The starting design is a helical minibinder of 91 residues, set against a response regulator from Reyranella (possibly a single domain of that protein).

Target sequence: MSASLDAKSVLVLEDQFLIALDAEQALRKAGALDVRLASSVSEALRILASFAPEVAVLDFVLGDGTGVDVAQVLTERQVPFAFATGYGDSVPIPANYRHVPVVQKPFGIDDLVLQLNRAMTPAGPNTC

Starting binder sequence: SRSVAEKLFKEIRKKIEEYGEFAKKKGASEEEIQEKIEPIERVINLLLEEIKGNPNAFKAASELLEAVKKPEEYSAETLLRYLDIAYALAQ

Predicted complex (target, then binder):
Amino acid sequence: MSASLDAKSVLVLEDQFLIALDAEQALRKAGALDVRLASSVSEALRILASFAPEVAVLDFVLGDGTGVDVAQVLTERQVPFAFATGYGDSVPIPANYRHVPVVQKPFGIDDLVLQLNRAMTPAGPNTC
Amino acid sequence: SRSVAEKLFKEIRKKIEEYGEFAKKKGASEEEIQEKIEPIERVINLLLEEIKGNPNAFKAASELLEAVKKPEEYSAETLLRYLDIAYALAQ
Repeated sequence: MSASLDAKSVLVLEDQFLIALDAEQALRKAGALDVRLASSVSEALRILASFAPEVAVLDFVLGDGTGVDVAQVLTERQVPFAFATGYGDSVPIPANYRHVPVVQKPFGIDDLVLQLNRAMTPAGPNTC
Repeated sequence: SRSVAEKLFKEIRKKIEEYGEFAKKKGASEEEIQEKIEPIERVINLLLEEIKGNPNAFKAASELLEAVKKPEEYSAETLLRYLDIAYALAQ
């Protein structure tokens, strides 16, 4: 797979420390230059006050809520993103985000890179 | 204590690798899988005592312990990556 995240700035919203560090390692291996980790919605919003990511991966289910609040801010800023879901998650993605790419945790580098690149690509016939 | 932690990291790696080879076998029961996982948990708990003065390594190893308890969710390959992260933090 030749897709890369060369020199990209990435926000990762993930409350599990190991999962977040594993994702950061994968993203940097794929060429991301500036990777910021947030362990909560509140922290993500604070980071977004001074950081402009080019793409984000948002854990959908968090200890303090959902990634939807962060998705709303990113949508307003026209920042593409993918949702991350855990094994066995049954929480439905809201209808207005049904076309957002989804990556399954624990992350494989190839799938993470693929879904983030899909998020950054202009929508195809079935999404736009 | 560093020498002890080093030995515990190596033992955990070996046990995760053995578990991974075992989990590839078809027909393994949930109880048989638990019998392979329990020794991994025990050695991780010993490691936690050795590294409790290192907050980041301790947090990572604690999360590795919880991941080991969920074999349907975390493959041996994922657990080995997590172990490597914890090891790097312990240095």

The binder faces the target with helix 3, helix 4 and the loop between them. On helix 3, N56, K59, A60 and E63 gather around the target's F17 and L18, with E63 hydrogen bonding to their backbone. In the loop, E72 and E73 rest against the target's Y87, and Y74 against its P106. On helix 4, T78 also meets P106, R81 forms a salt bridge with the target's D22, Y82 lies on L18 and D22, and I85 covers L18, L21 and D22. All structures and outcomes here are computed, and no experiment backs them.

The first trial makes the replacements K59R and A61L in helix 3, and the result ranks better. Arginine leans on the target's F17 as lysine did, while position 61 has no lasting target contact with either side chain. The flat guanidinium group may suit the aromatic ring, or leucine may steady the helix, but the contacts do not settle it. This variant becomes the working design, the best so far and the basis for further replacements.

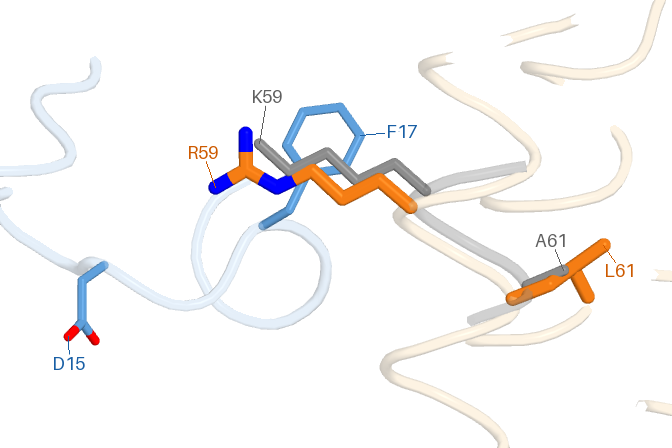
K59R and A61L with the target's D15 and F17, showing old side chains in gray, new ones in orange and target residues in blue. Each close-up shows one of several predicted models, with close polar atoms joined by dashes; the text counts only contacts that most of the models share.

E72D in the loop and R81M in helix 4 give a large predicted loss, and the binder can no longer be placed reliably. In the working design, E72 touches the target's Y87, while R81 pairs with D22 and hydrogen bonds to the backbone of F107. Methionine can make neither polar interaction, which is a likely cause, though the shorter aspartate may contribute.

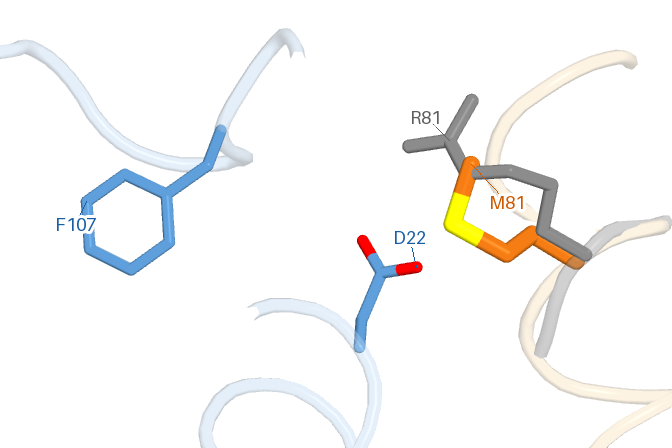
R81M overlaid on the earlier pose, with the target's D22 and F107.

With E73V in the loop and I85Y in helix 4, predicted affinity is much lower. No dependable pose emerges. E73 had rested on the target's Y87, and I85 had fitted among L18, L21, D22 and Q25. A tyrosine ring may be too large for that enclosed spot, but the two effects are not separated here.

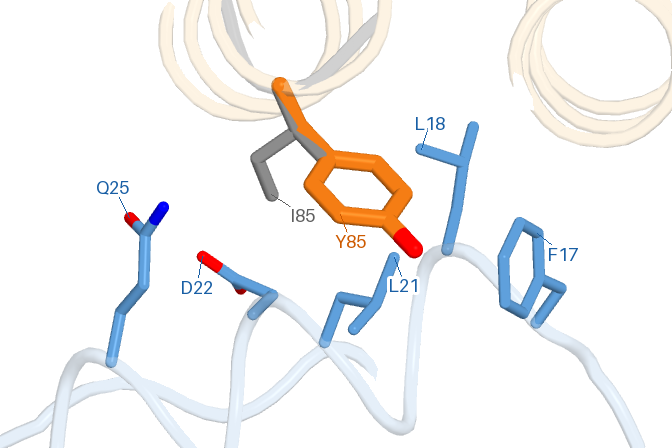
I85Y overlaid on the earlier pose, among the target's F17, L18, L21, D22 and Q25.

The next trial pairs E63I in helix 3 with E73D in the loop, and it ranks far worse, with the binding mode left uncertain. E63 normally lies along the target's Q16, F17 and L18 and accepts backbone hydrogen bonds from F17 and L18. An isoleucine side chain cannot do this, so those backbone groups would probably lack a partner. Aspartate also shortens the residue that met Y87.

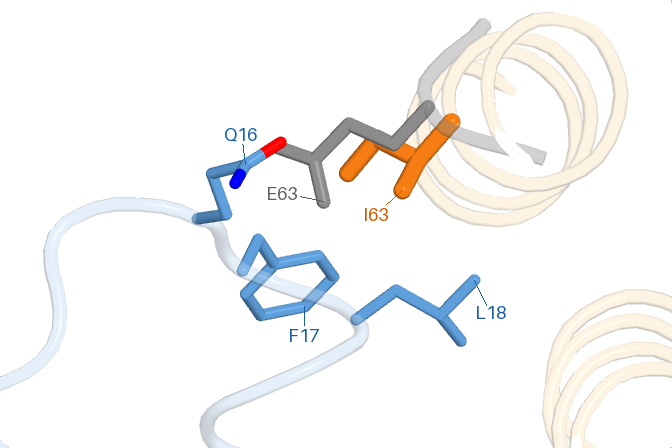
E63I beside the target's Q16, F17 and L18.

R59I, E73Q and R81M together are predicted to impair binding severely. The replaced side chains had met the target's F17, its Y87, and its D22 and F107, respectively, and the variant has no trustworthy pose. This second loss with R81M strengthens the suspicion that the acidic D22 needs a positive partner.

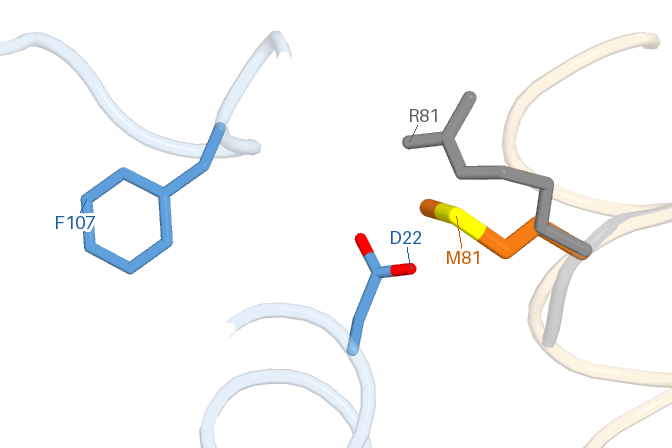
R81M superimposed on the earlier pose, near the target's D22 and F107.

Combining A60L, E72R and Y82V produces a large predicted loss. The model finds no convincing placement. A60 in helix 3 and Y82 in helix 4 both touch the target's L18, with A60 also meeting F17 and Y82 meeting D22. Leucine may crowd one side of L18 while valine uncovers another, and the charge reversal beside Y87 adds a further possible cause.

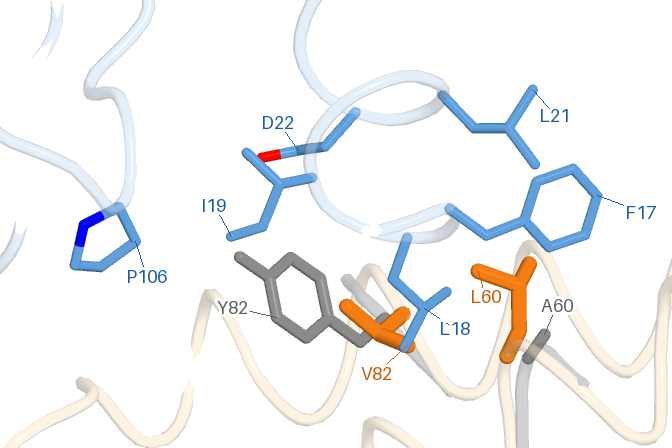
Y82V and A60L overlaid on the earlier pose, with the target's F17, L18 and D22.

R81M and I85L, a turn apart on helix 4, rank far worse and leave the pose unresolved. Leucine keeps the size and hydrophobicity of I85 but branches differently, which could matter against the target's L18 and L21. The simpler inference is again the removal of arginine's bonds to D22 and F107.

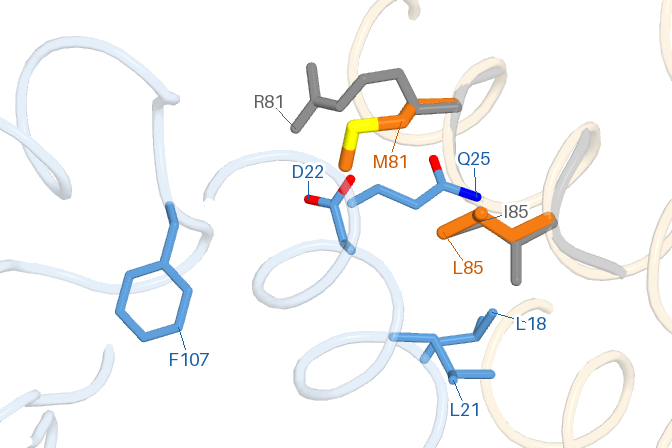
I85L and R81M overlaid on the earlier pose, with the target's L18, L21, D22, Q25 and F107.

Predicted affinity is much lower for A60L with E72Q, which also fails to dock consistently. Glutamine preserves the shape of the loop residue beside the target's Y87, though not its charge. Leucine adds considerable bulk where only a methyl group faced F17 and L18, making crowding the more plausible explanation.

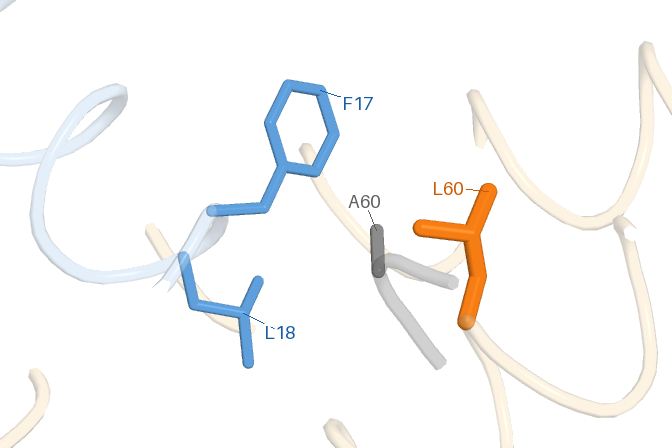
A60L next to the target's F17 and L18.

A trial of A60V and Y74N is predicted to impair binding sharply. Its position on the target is uncertain. Even valine may be too big beside the target's F17 and L18, and its branched shape suits helices less well than alanine. Asparagine meanwhile removes the aromatic ring that lay on P106, so either replacement could be responsible.

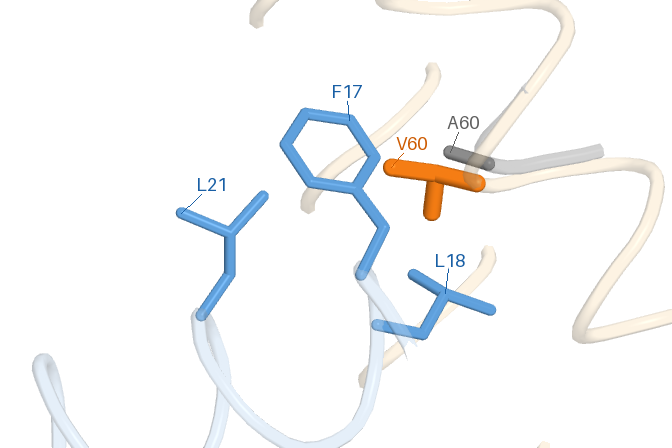
A60V superimposed on the earlier pose, by the target's F17, L18 and L21.

Three neighboring loop replacements, E72M, E73R and Y74H, rank worse. R73 stays against the target's Y87 and adds a hydrogen bond to its backbone. However, M72 no longer holds contact with Y87, and H74 comes away from P106. The new bond apparently does not make up for the lost packing, and the working design stands.

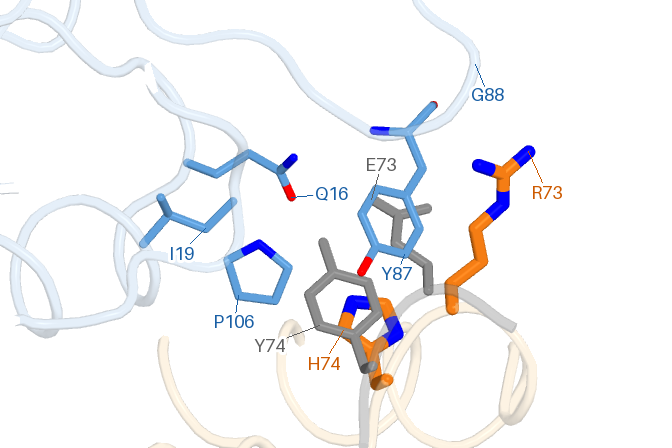
E73R and Y74H with target residues including Y87, G88 and P106.

E73V in the loop and T78V in helix 4 bring a predicted gain. Both positions keep their partners, V73 against the target's Y87 and V78 against P106. Nonpolar side chains plausibly suit these two rings better than a carboxylate and a hydroxyl, although the credit cannot be divided. Both replacements enter the working design. Since E73V is tolerated here, I85Y becomes the likelier cause of the earlier loss with that pair.

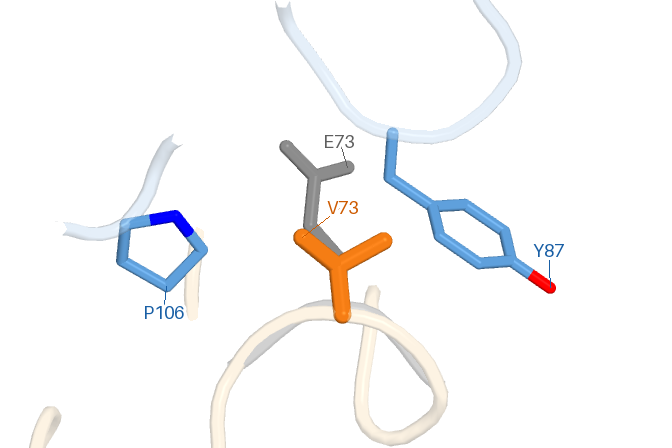
E73V beside the target's Y87 and P106.

With L64F in helix 3, Y74F in the loop and L89I in helix 4, the design ranks far worse. The binder shifts on the target. F64 only grazes the target's L18, as leucine did, F74 leaves P106, and I89 reaches L21 as well as the F17 that L89 touched. The binder's K70 gains salt bridges to the target's E14 and D15 and contact with Q16. But N56 parts from F17, A60 parts from L18, and E63 loses its backbone bond to F17. The new charge pairs seem a poor exchange for the original seating of helix 3.

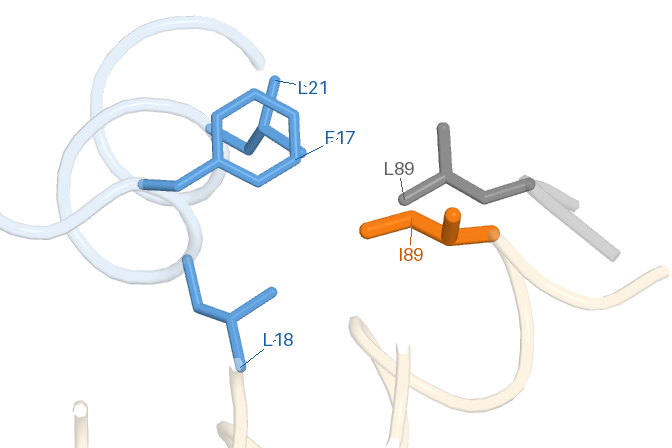
L89I with the target's F17, L18 and L21.

A60F and L89R lead to much lower predicted affinity, and no reliable complex is modelled. Both original residues touch the target's F17, from helix 3 and helix 4 respectively. Phenylalanine continues the pattern of larger side chains faring badly at position 60, while arginine puts a charge where leucine offered a nonpolar surface.

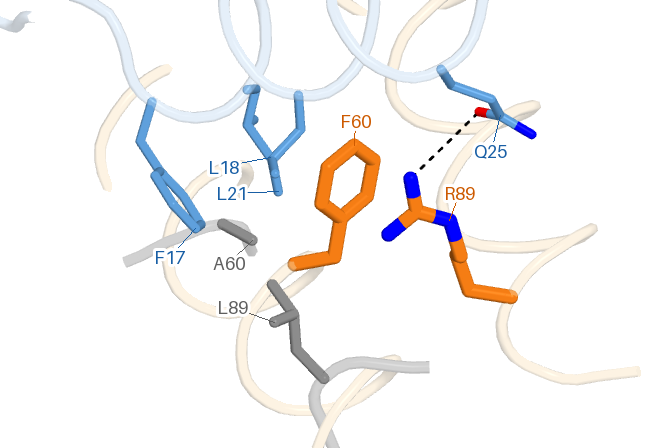
A60F and L89R with the target's F17, L18, L21 and Q25.

Replacing two helix 4 residues, R81Y and I85S, gives a large predicted loss. The pose is again undetermined. Tyrosine cannot form arginine's salt bridge with the target's D22, and the small, polar serine cannot supply isoleucine's cover over L18 and L21. Both kinds of interaction would probably suffer at once.

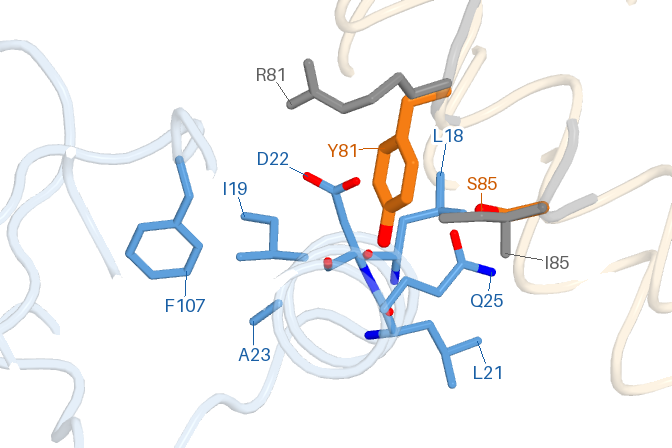
R81Y and I85S overlaid on the earlier pose, with target residues including L18, L21, D22 and F107.

L64M in helix 3 and E72K in the loop leave predicted affinity about unchanged. Methionine only brushes the target's L18, like the leucine before it. E72 has just a marginal contact with Y87 in this working design, and lysine has no persistent one. Both positions appear peripheral, which suggests that earlier losses involving position 72 owed more to the accompanying replacements. Neither replacement is kept.

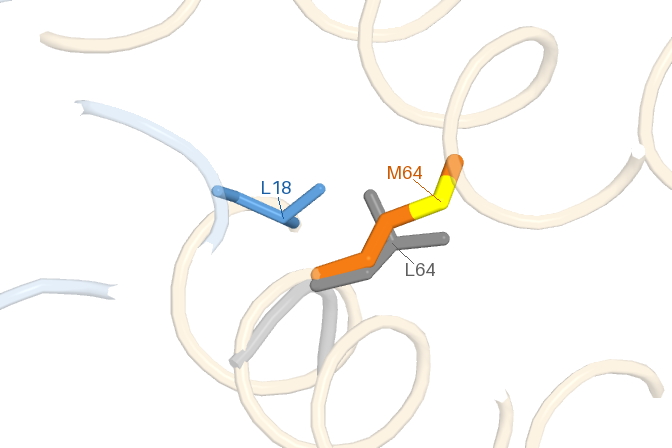
L64M near the target's L18.

Y74L in the loop with L89K in helix 4 ranks far worse and yields no credible pose. Y74 had covered the target's P106, and L89 had met F17. Leucine lacks a flat ring to lay against proline, and lysine, like arginine before it, brings charge to a hydrophobic contact. Their separate shares are unknown.

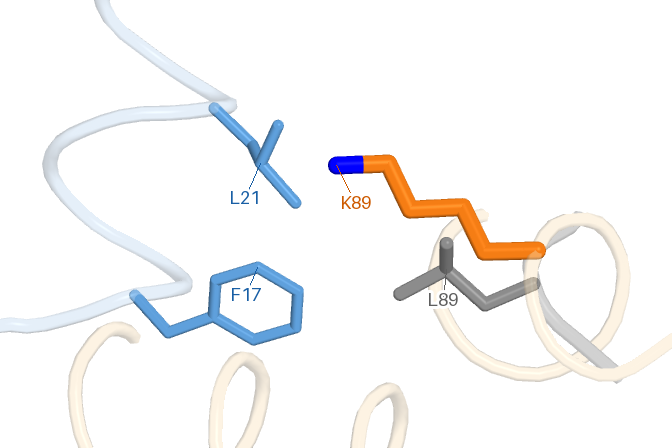
L89K superimposed on the earlier pose, with the target's F17 and L21.

For R59G and E63D, both in helix 3, predicted affinity is far lower. Glycine retains little of arginine's contact with the target's F17. Aspartate still touches L18 and bonds to its backbone, but loses both the packing and the hydrogen bond to F17, and the binder's A60 loses L18. Glutamate's extra carbon appears necessary to span both backbone groups, though glycine may also loosen the helix.

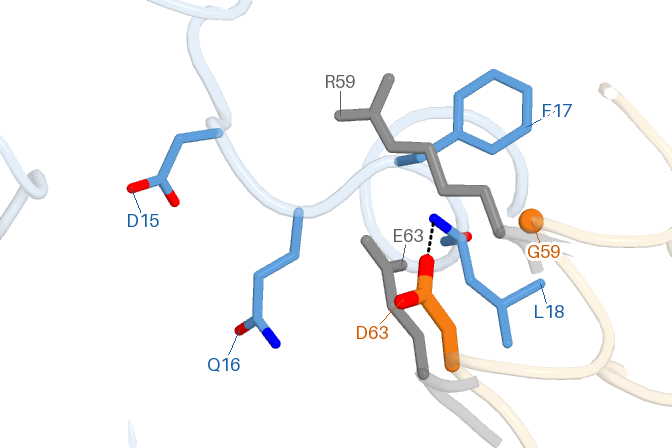
E63D and R59G with the target's D15, Q16, F17 and L18.

E72K in the loop and L89F in helix 4 are predicted to impair binding. K72 gives up the faint contact with the target's Y87, while F89 keeps F17 and adds L21. Because E72K was part of a neutral pair earlier, phenylalanine is the likelier cause. Its ring may fit less comfortably than leucine, but the contacts alone do not explain the loss.

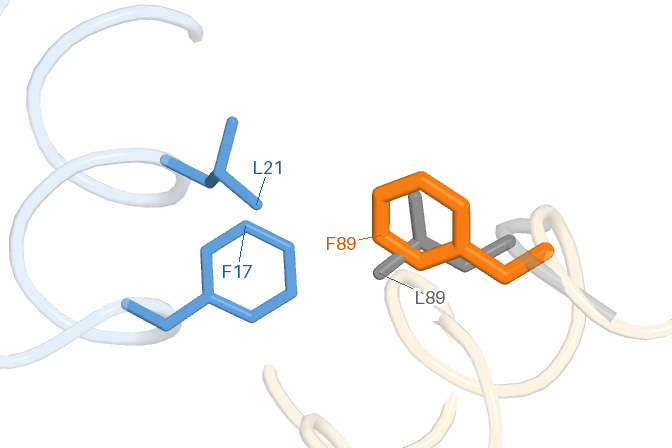
L89F against the target's F17 and L21.

E31R, L46E and I51V, all in helix 2, rank better and are taken into the working design. None of these positions holds a contact with the target before or after, so the contacts offer no explanation. An effect on the binder's own packing or charge balance is possible, and no single replacement can be credited.

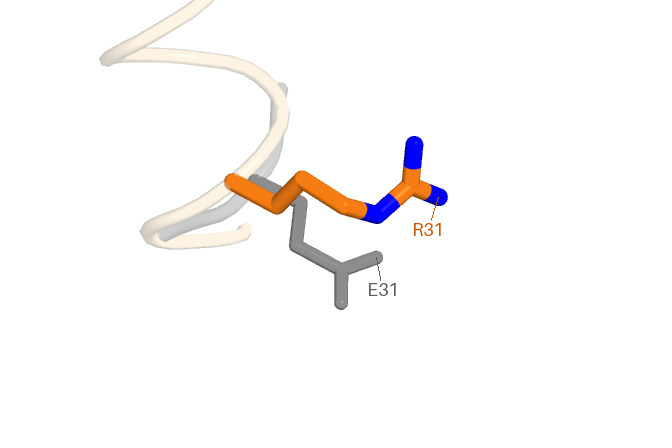
E31R, with no target residue close enough to be drawn.

This variant is the best overall and ranks far better than the start, with a confidently predicted interface. It carries E31R, L46E, I51V, K59R, A61L, E73V and T78V.

Final binder sequence: SRSVAEKLFKEIRKKIEEYGEFAKKKGASEREIQEKIEPIERVINELLEEVKGNPNAFRALSELLEAVKKPEVYSAEVLLRYLDIAYALAQ

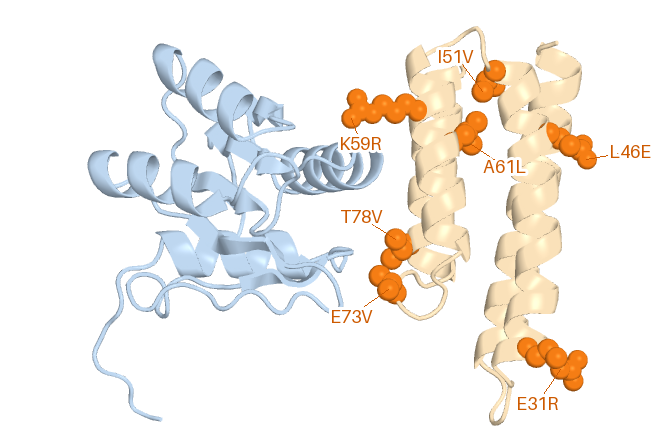
The whole final complex, with the target in pale blue, the binder in pale orange and side chains that differ from the start as orange spheres.

For this target, the predictions favor a close fit around its F17, L18 and L21, flanked by specific polar bonds. On the binder's helix 3, that means a small alanine at 60 and a glutamate at 63, long enough to reach the backbone of both F17 and L18, with N56 and R59 alongside F17. On helix 4, Y82, I85 and L89 cover the hydrophobic patch, while R81 pairs with the target's D22, bonds to the backbone of F107 and, in the final design, touches I109. At the target's Y87 and P106, the favored arrangement is valine at binder positions 73 and 78 with tyrosine at 74. Positions 64 and 72 appear more forgiving.

The predictions argue against enlarging A60, shortening E63 or making it nonpolar, removing the charge of R81, and putting charge at 89. Even conservative replacements of Y74, I85 and L89 appear only in variants that rank worse, and extra contacts are no guarantee of a predicted gain. Since every trial combines replacements, these preferences are inferences, best supported where the same pattern recurs, as at positions 60 and 81.